Student: A tryptophan sits in a loop of the target, lamprey VLRA, just past an exposed strand. How does this minibinder meet that site?

Target: TALLGNDNVYELNLDYNQLQTLSAGVFDDLTELGTLYLNINQLKSLPSGVFDSLTKLTILQLDYNQLQSVPNGAFNALTKLETITLNVNVWDSVPHGAFDSLGKLETITLNTNNWDCSSCHILYPSDY

Starting binder: MKKKKSIRLIIIADESVDGIPYLLDSILKGKMKDRIEKVELYILKENKEKAEKIKKIYKKKYGVEIEIIVEN

A model of the two together, with the target as the first chain:
């Protein structure tokens, strides 16, 4: 069956499902999961700790959603993560050090949305 | 000498590049600056001149090489 046997779930594909939210404990039993696809949904936020049990995860796709930020420490438990895709979201911030605990990380994909950052020139040097 | 893991940071700027310095500073001010040697920056053609300026600034600031890739 598709959702039974936690030892048999190594890849979970929830892409293209119109998900608007995730329950905080929805993935807690999937401790063997290596790949999680959540791309192409309508997620606006992530519950704190939602990924904390996925300590074997190597690939996380969150591209094509509506995320504005992530909770502090959202990815800290994913110490085997190699690839994270976060492009095509509506980011207005990324927590400092959000990826610092990810010692196996090889690839991060992000976009710069068209941020309405009228004060960005003040905060960052510009060589125009 | 010492073996150092290098992270592939891919940034897609599908409209403007004005947010790139903010994003890079958010990532690179911490521990990641020692693990990211190269950034792949995908831009629209009209932003190439601005992106080249960002490349020069961030090479000097963090020692990070930005490879600019123009998309059509």

Tutor: Its first strand pairs with the target's backbone from Glu106 to Thr112, while its first helix covers that tryptophan, Trp115. All structures and binding changes here are computed, not measured. Residues numbered above 72 are the target's, and the others are the binder's. Each mutant is compared with the parent, the best design so far.

Student: What does R8E/I10K/I27V do?

Tutor: The predicted effect is negative, and the mutant cannot be placed reliably. In the parent, Arg8 and Ile10 pair with the target's strand and rest against Thr107 and Thr109, while Ile27 grazes Phe99. Changing charges along the paired strand may hurt, but no substitution is tested alone.

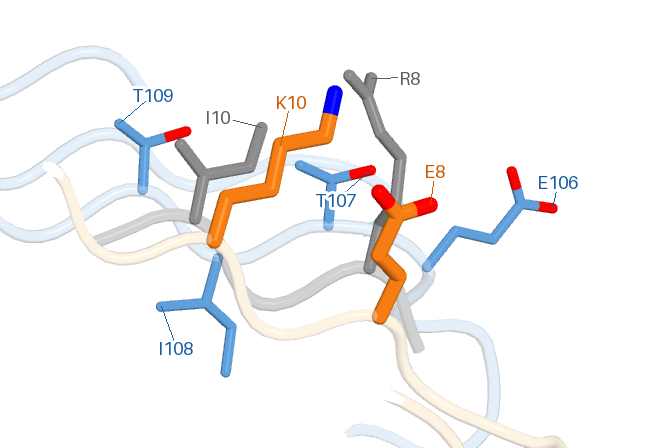
R8E and I10K near target Glu106 to Thr109, with old side chains gray, new ones orange and target residues blue. Here and below, any dashes link polar atoms that lie close in one sampled model; the text counts only contacts that most of the models share.

Student: And I12L?

Tutor: Predicted binding is essentially unchanged, so the parent stays. Leucine keeps the backbone hydrogen bonds to Leu110 and Thr112 and the contact with Asn87, trading Asn111 for Thr109. The two isomers seem interchangeable here.

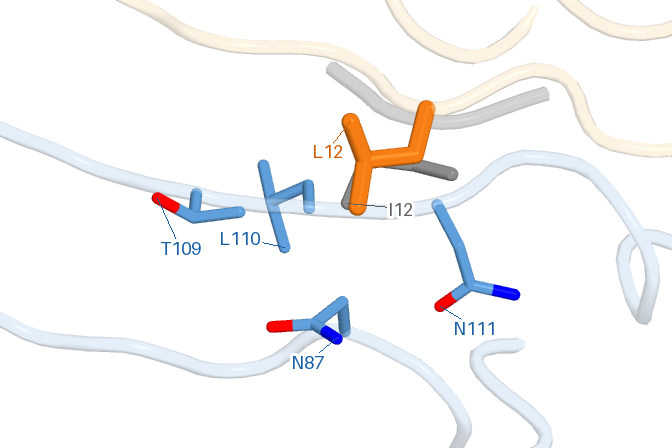
I12L beside target Asn87, Thr109, Leu110 and Asn111.

Student: What about I12V/K50E/K53R?

Tutor: It comes out behind in the prediction, with no dependable placement. Valine may reach Asn87 and Asn111 less well than isoleucine. Neither lysine, both in the third helix, has a lasting target contact, but their replacement could matter too.

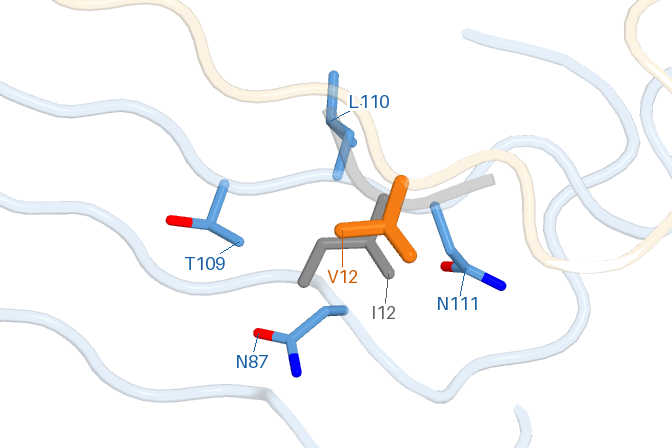
I12V with target Asn87 and Thr109 to Asn111.

Student: How does M32W fare?

Tutor: It is predicted to diminish binding, and its position on the target becomes uncertain. Met32, in the second helix, lies against Phe99. A rigid indole probably fits poorly where flexible methionine can adapt.

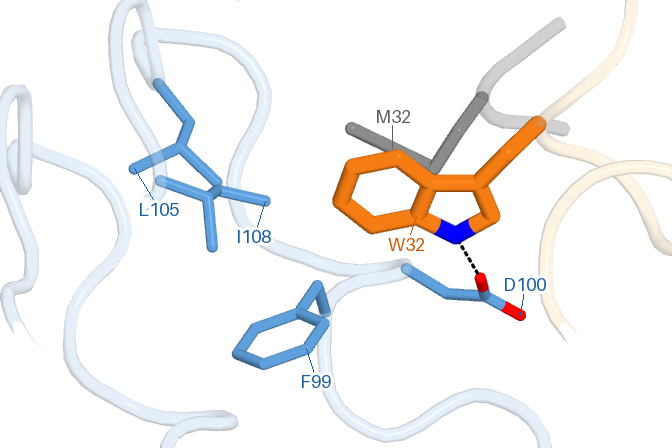
M32W near target Phe99, Asp100, Leu105 and Ile108.

Student: What happens with I7T/L9M/I12L?

Tutor: Predicted binding is much stronger, and this becomes the parent. Thr7 gives up isoleucine's contact with Ile108 but stays against Leu105 and hydrogen-bonds to its backbone. Met9 still meets Ile108, Leu12 touches Thr109 and Asn111, and in the first helix Ile27 settles against Phe99. Since I12L alone changes little, the gain probably involves position 7, position 9 or both.

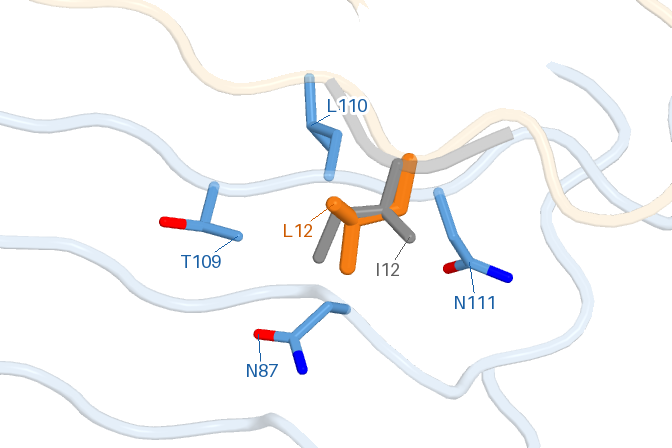
I12L alongside target Asn87, Thr109, Leu110 and Asn111.

Student: And D18S/L23K/I57T?

Tutor: The predicted effect is strongly negative. Leu23 sits against Leu110 and Trp115, whereas lysine only brushes Asn111 and Thr112. Position 18 loses Cys117, position 57 loses Tyr124, and Tyr22 leaves Trp115. Putting a charge on that hydrophobic patch is a plausible cause, though the other substitutions may contribute.

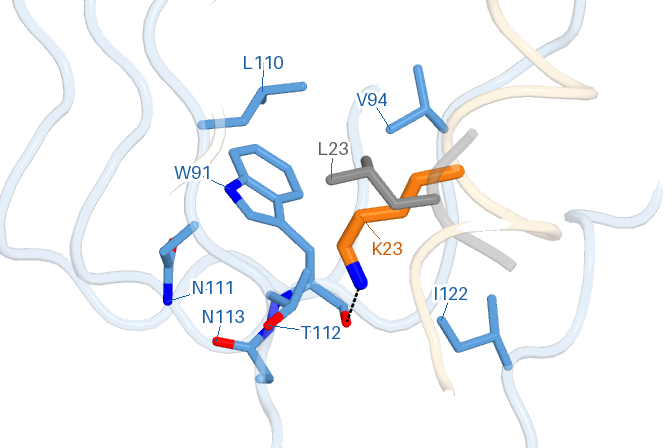
L23K among target Trp91, Val94, Leu110 to Asn113, and Ile122.

Student: What does T7W do?

Tutor: It is predicted to destabilize the complex greatly, leaving no trustworthy arrangement. Tryptophan lacks the hydroxyl that can bond to Leu105's backbone, and it is probably too bulky for this end of the strand.

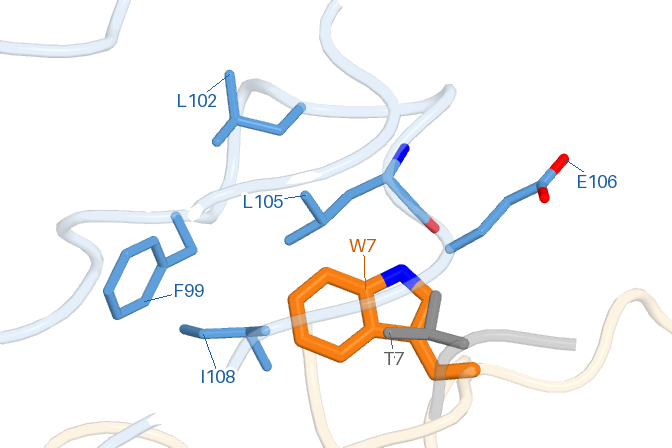
T7W near target Phe99, Leu102, Leu105, Glu106 and Ile108.

Student: How about S26A?

Tutor: The prediction is about level, and the parent is kept. This first-helix residue bonds to Gly97 backbone to backbone, which alanine does equally well. The serine hydroxyl appears dispensable.

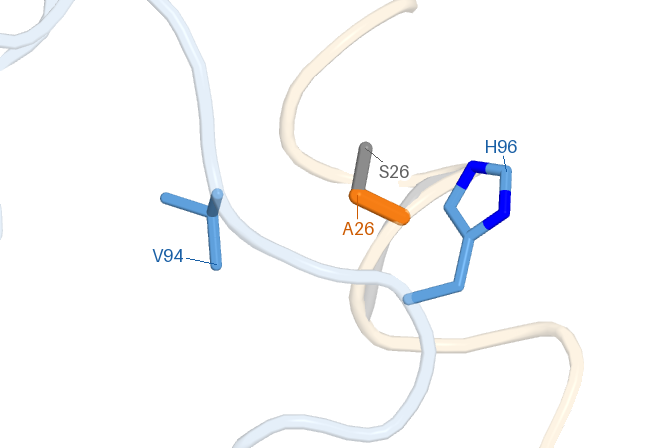
S26A beside target Val94 and His96.

Student: And I20Q?

Tutor: Predicted binding is much weaker. Glutamine still touches Thr112, as isoleucine does, and the only contact lost is between Ile57 and Tyr124. That loss also occurs with S26A, so the contacts explain little. Perhaps this first-helix position needs a nonpolar side chain to shield the end of the strand pairing.

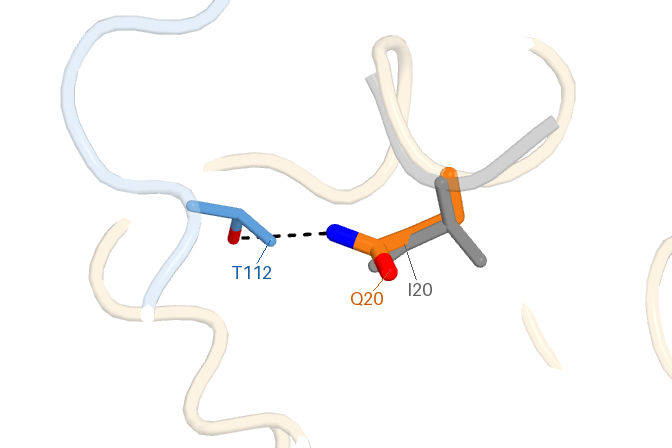
I20Q against target Thr112.

Student: What comes of M9V/I10L?

Tutor: It falls far behind in the prediction. Leu10 keeps isoleucine's backbone bonds and its contact with Thr109, but Val9 hardly reaches Ile108, which methionine covers. Lost reach is the likelier explanation, although leucine also favors strands less than isoleucine does.

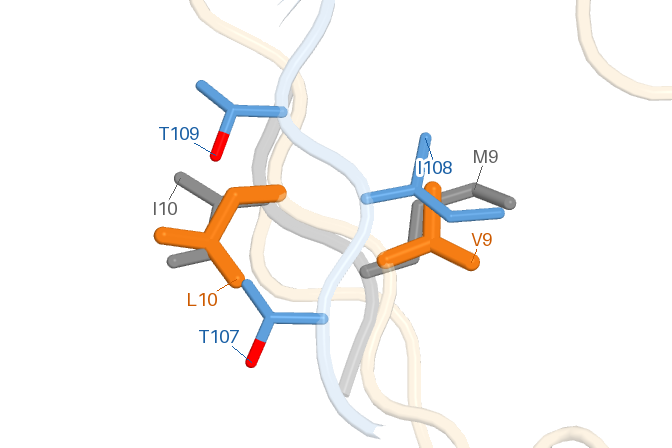
M9V and I10L opposite target Thr107, Ile108 and Thr109.

Student: What about I10V/Y22F/L23F?

Tutor: The predicted effect is negative. Val10 preserves the strand contacts. Phe22 stays on Trp115 but exchanges Ser93 for Leu123, and Phe23 adds Val94 to leucine's partners, Leu110 and Trp115. The contacts offer no clear reason for the decline.

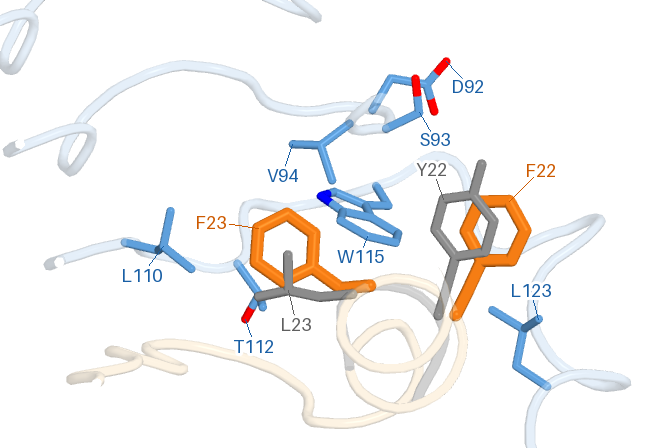
Y22F and L23F near target Ser93, Val94, Leu110, Trp115 and Leu123.

Student: And M9F/Y22G/K61Y?

Tutor: This is predicted to diminish binding sharply. Phe9 reaches Leu110 as well as Ile108, and Tyr61 finds Pro125. Gly22, however, offers Trp115 only a backbone hydrogen bond in place of an aromatic ring, and Ser26 loses its bond to Gly97. Glycine may both uncover the tryptophan and loosen the helix, though its effect is not isolated.

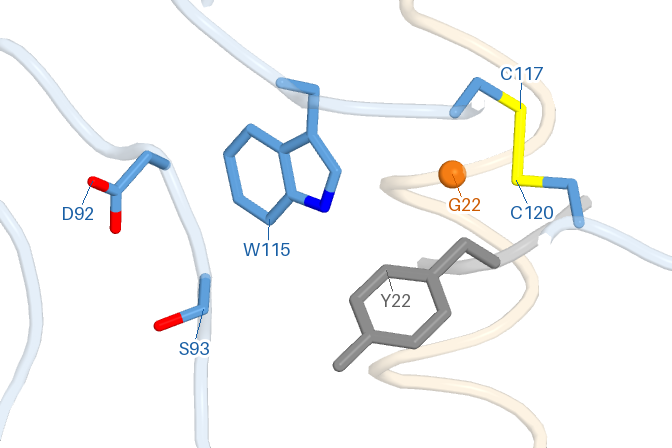
Y22G with target Asp92, Ser93, Trp115, Cys117 and Cys120.

Student: How does G19I/D25M turn out?

Tutor: Predicted binding is far weaker, and no binding mode is convincing. In the parent's first helix, Gly19 skims Trp115, Cys117 and Cys120, while Asp25 skims His96 and Leu123. There may be no room for a branched side chain at 19, though methionine could share the blame.

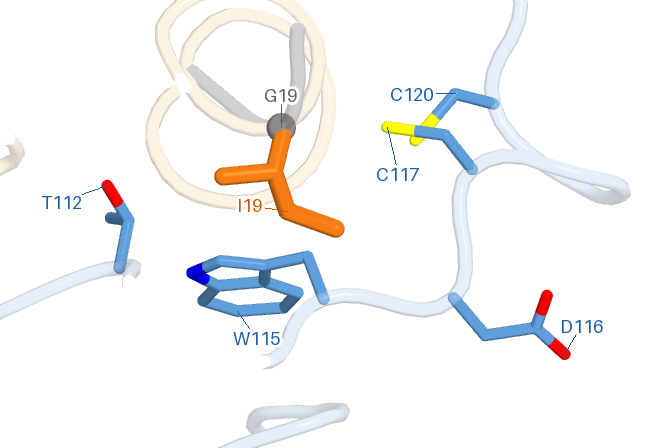
G19I, with the mutant overlaid on the parent's pose, near target Thr112, Trp115, Cys117 and Cys120.

Student: What does D14E/K53Q do?

Tutor: It makes no appreciable predicted difference, so it is not carried forward. In the loop after the first strand, the longer Glu14 hydrogen-bonds to Asn111 and Asn113, which aspartate only grazes. Meanwhile, positions 53 and 57 lose Tyr124. Gain and loss may cancel, or both may be minor.

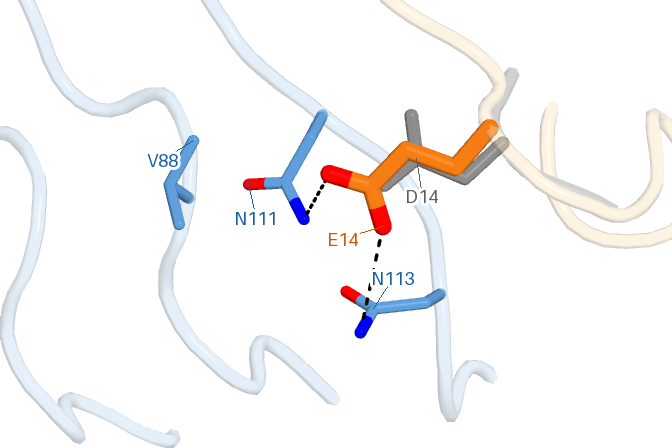
D14E beside target Val88, Asn111 and Asn113.

Student: And D25E/K53Y?

Tutor: It is predicted to boost binding and becomes the parent. Lys53 touches Tyr124, whereas tyrosine spreads across Ile122, Tyr124 and Pro125, although Ile57 loses its contact there. A broad ring suits such a nonpolar surface. Glu25 makes no lasting contact, so Tyr53 is the likelier contributor, without being tested alone.

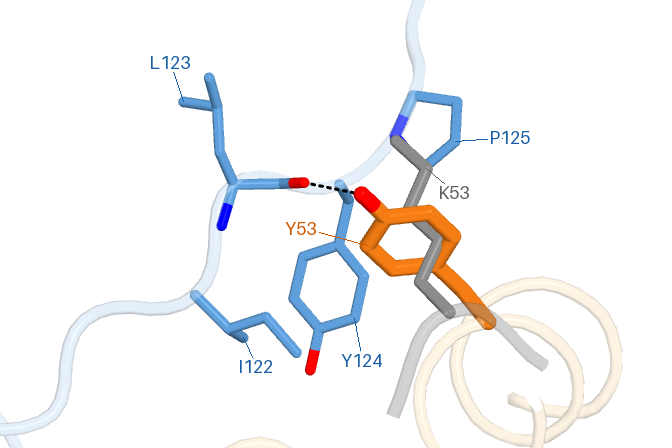
K53Y against target Ile122, Leu123, Tyr124 and Pro125.

Student: What about P21V?

Tutor: It comes out behind in the prediction. Valine keeps proline's contact with Ile122 and adds Cys120 and Leu123, so lost contact is not the explanation. Proline's rigid ring may help shape the start of the first helix.

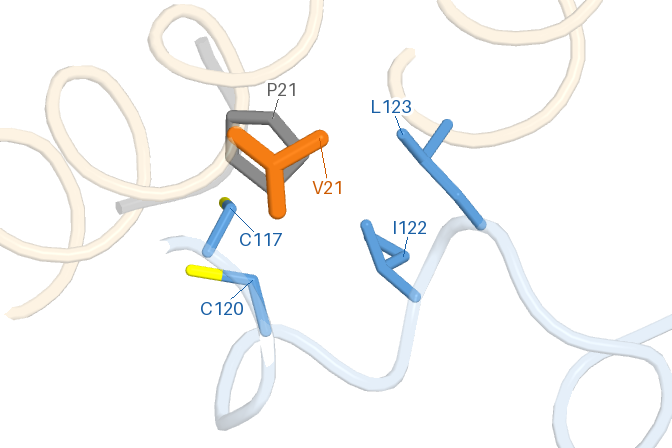
P21V near target Cys117, Cys120, Ile122 and Leu123.

Student: How does L12E fare?

Tutor: It is predicted to stabilize the complex, making it the new parent. Glutamate touches Asn87 and Asn111 and bonds through its backbone to Leu110 and Thr112, just as leucine does, while Tyr22 gains Cys117. A carboxylate may suit those polar asparagines better, though no new hydrogen bond appears to confirm that.

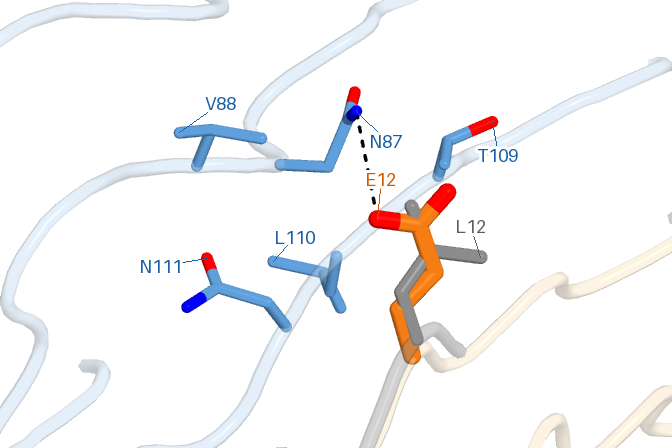
L12E with target Asn87, Val88, Thr109, Leu110 and Asn111.

Student: And E15R/I20T/R35F?

Tutor: The predicted effect is heavily negative. Arg15 loses the hydrogen bond that glutamate makes from its loop to Asn114. In the second helix, Phe35 rests on Gly103 but cannot replace arginine's bond to the Asp100 backbone. Thr20 does bond to Thr112, yet it is polar, like the unfavorable Gln20. Any of these could contribute.

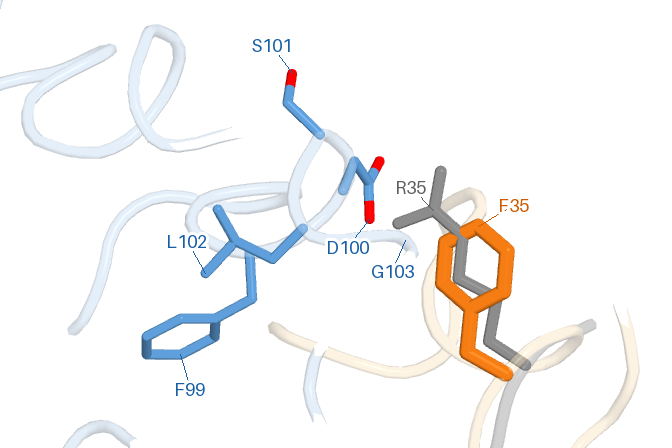
R35F beside the target loop from Phe99 to Gly103.

Student: Which design is best overall?

Tutor: The one carrying I7T/L9M/I12E/D25E/K53Y. Its predicted binding is far stronger than the starting binder's, and its interface is modelled with confidence.

Final binder: MKKKKSTRMIIEADESVDGIPYLLESILKGKMKDRIEKVELYILKENKEKAEYIKKIYKKKYGVEIEIIVEN

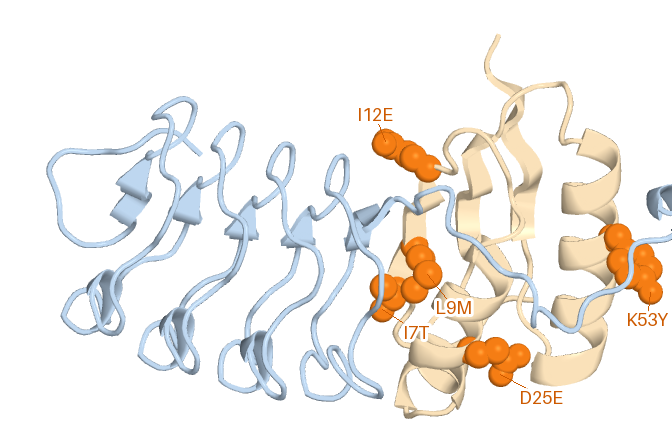
The whole final complex, with the target pale blue, the binder pale orange and side chains that differ from the start as orange spheres.

Student: So what does this target want from a binder?

Tutor: The predictions favor a strand paired with Glu106 to Thr112 through binder positions 8, 10 and 12. Along it, they favor a small hydrogen-bonding residue at 7 beside Leu105, a long nonpolar one at 9 over Ile108, and glutamate at 12 by the asparagines.

In the first helix, they favor glycine at 19, isoleucine at 20, proline at 21, tyrosine at 22 on Trp115 and leucine at 23 on Leu110. Farther out, the preferred design has Met32 on Phe99, Tyr53 across Ile122, Tyr124 and Pro125, and Glu15 and Arg35 supplying hydrogen bonds. Several of these preferences rest on combined substitutions and are tentative.

The clearest things to avoid are tryptophan at 7 or 32, glutamine at 20 and valine at 21. Bulk at 19, a short side chain at 9 or 22 and charge at 23 also look risky. Extra contacts alone do not ensure stronger predicted binding.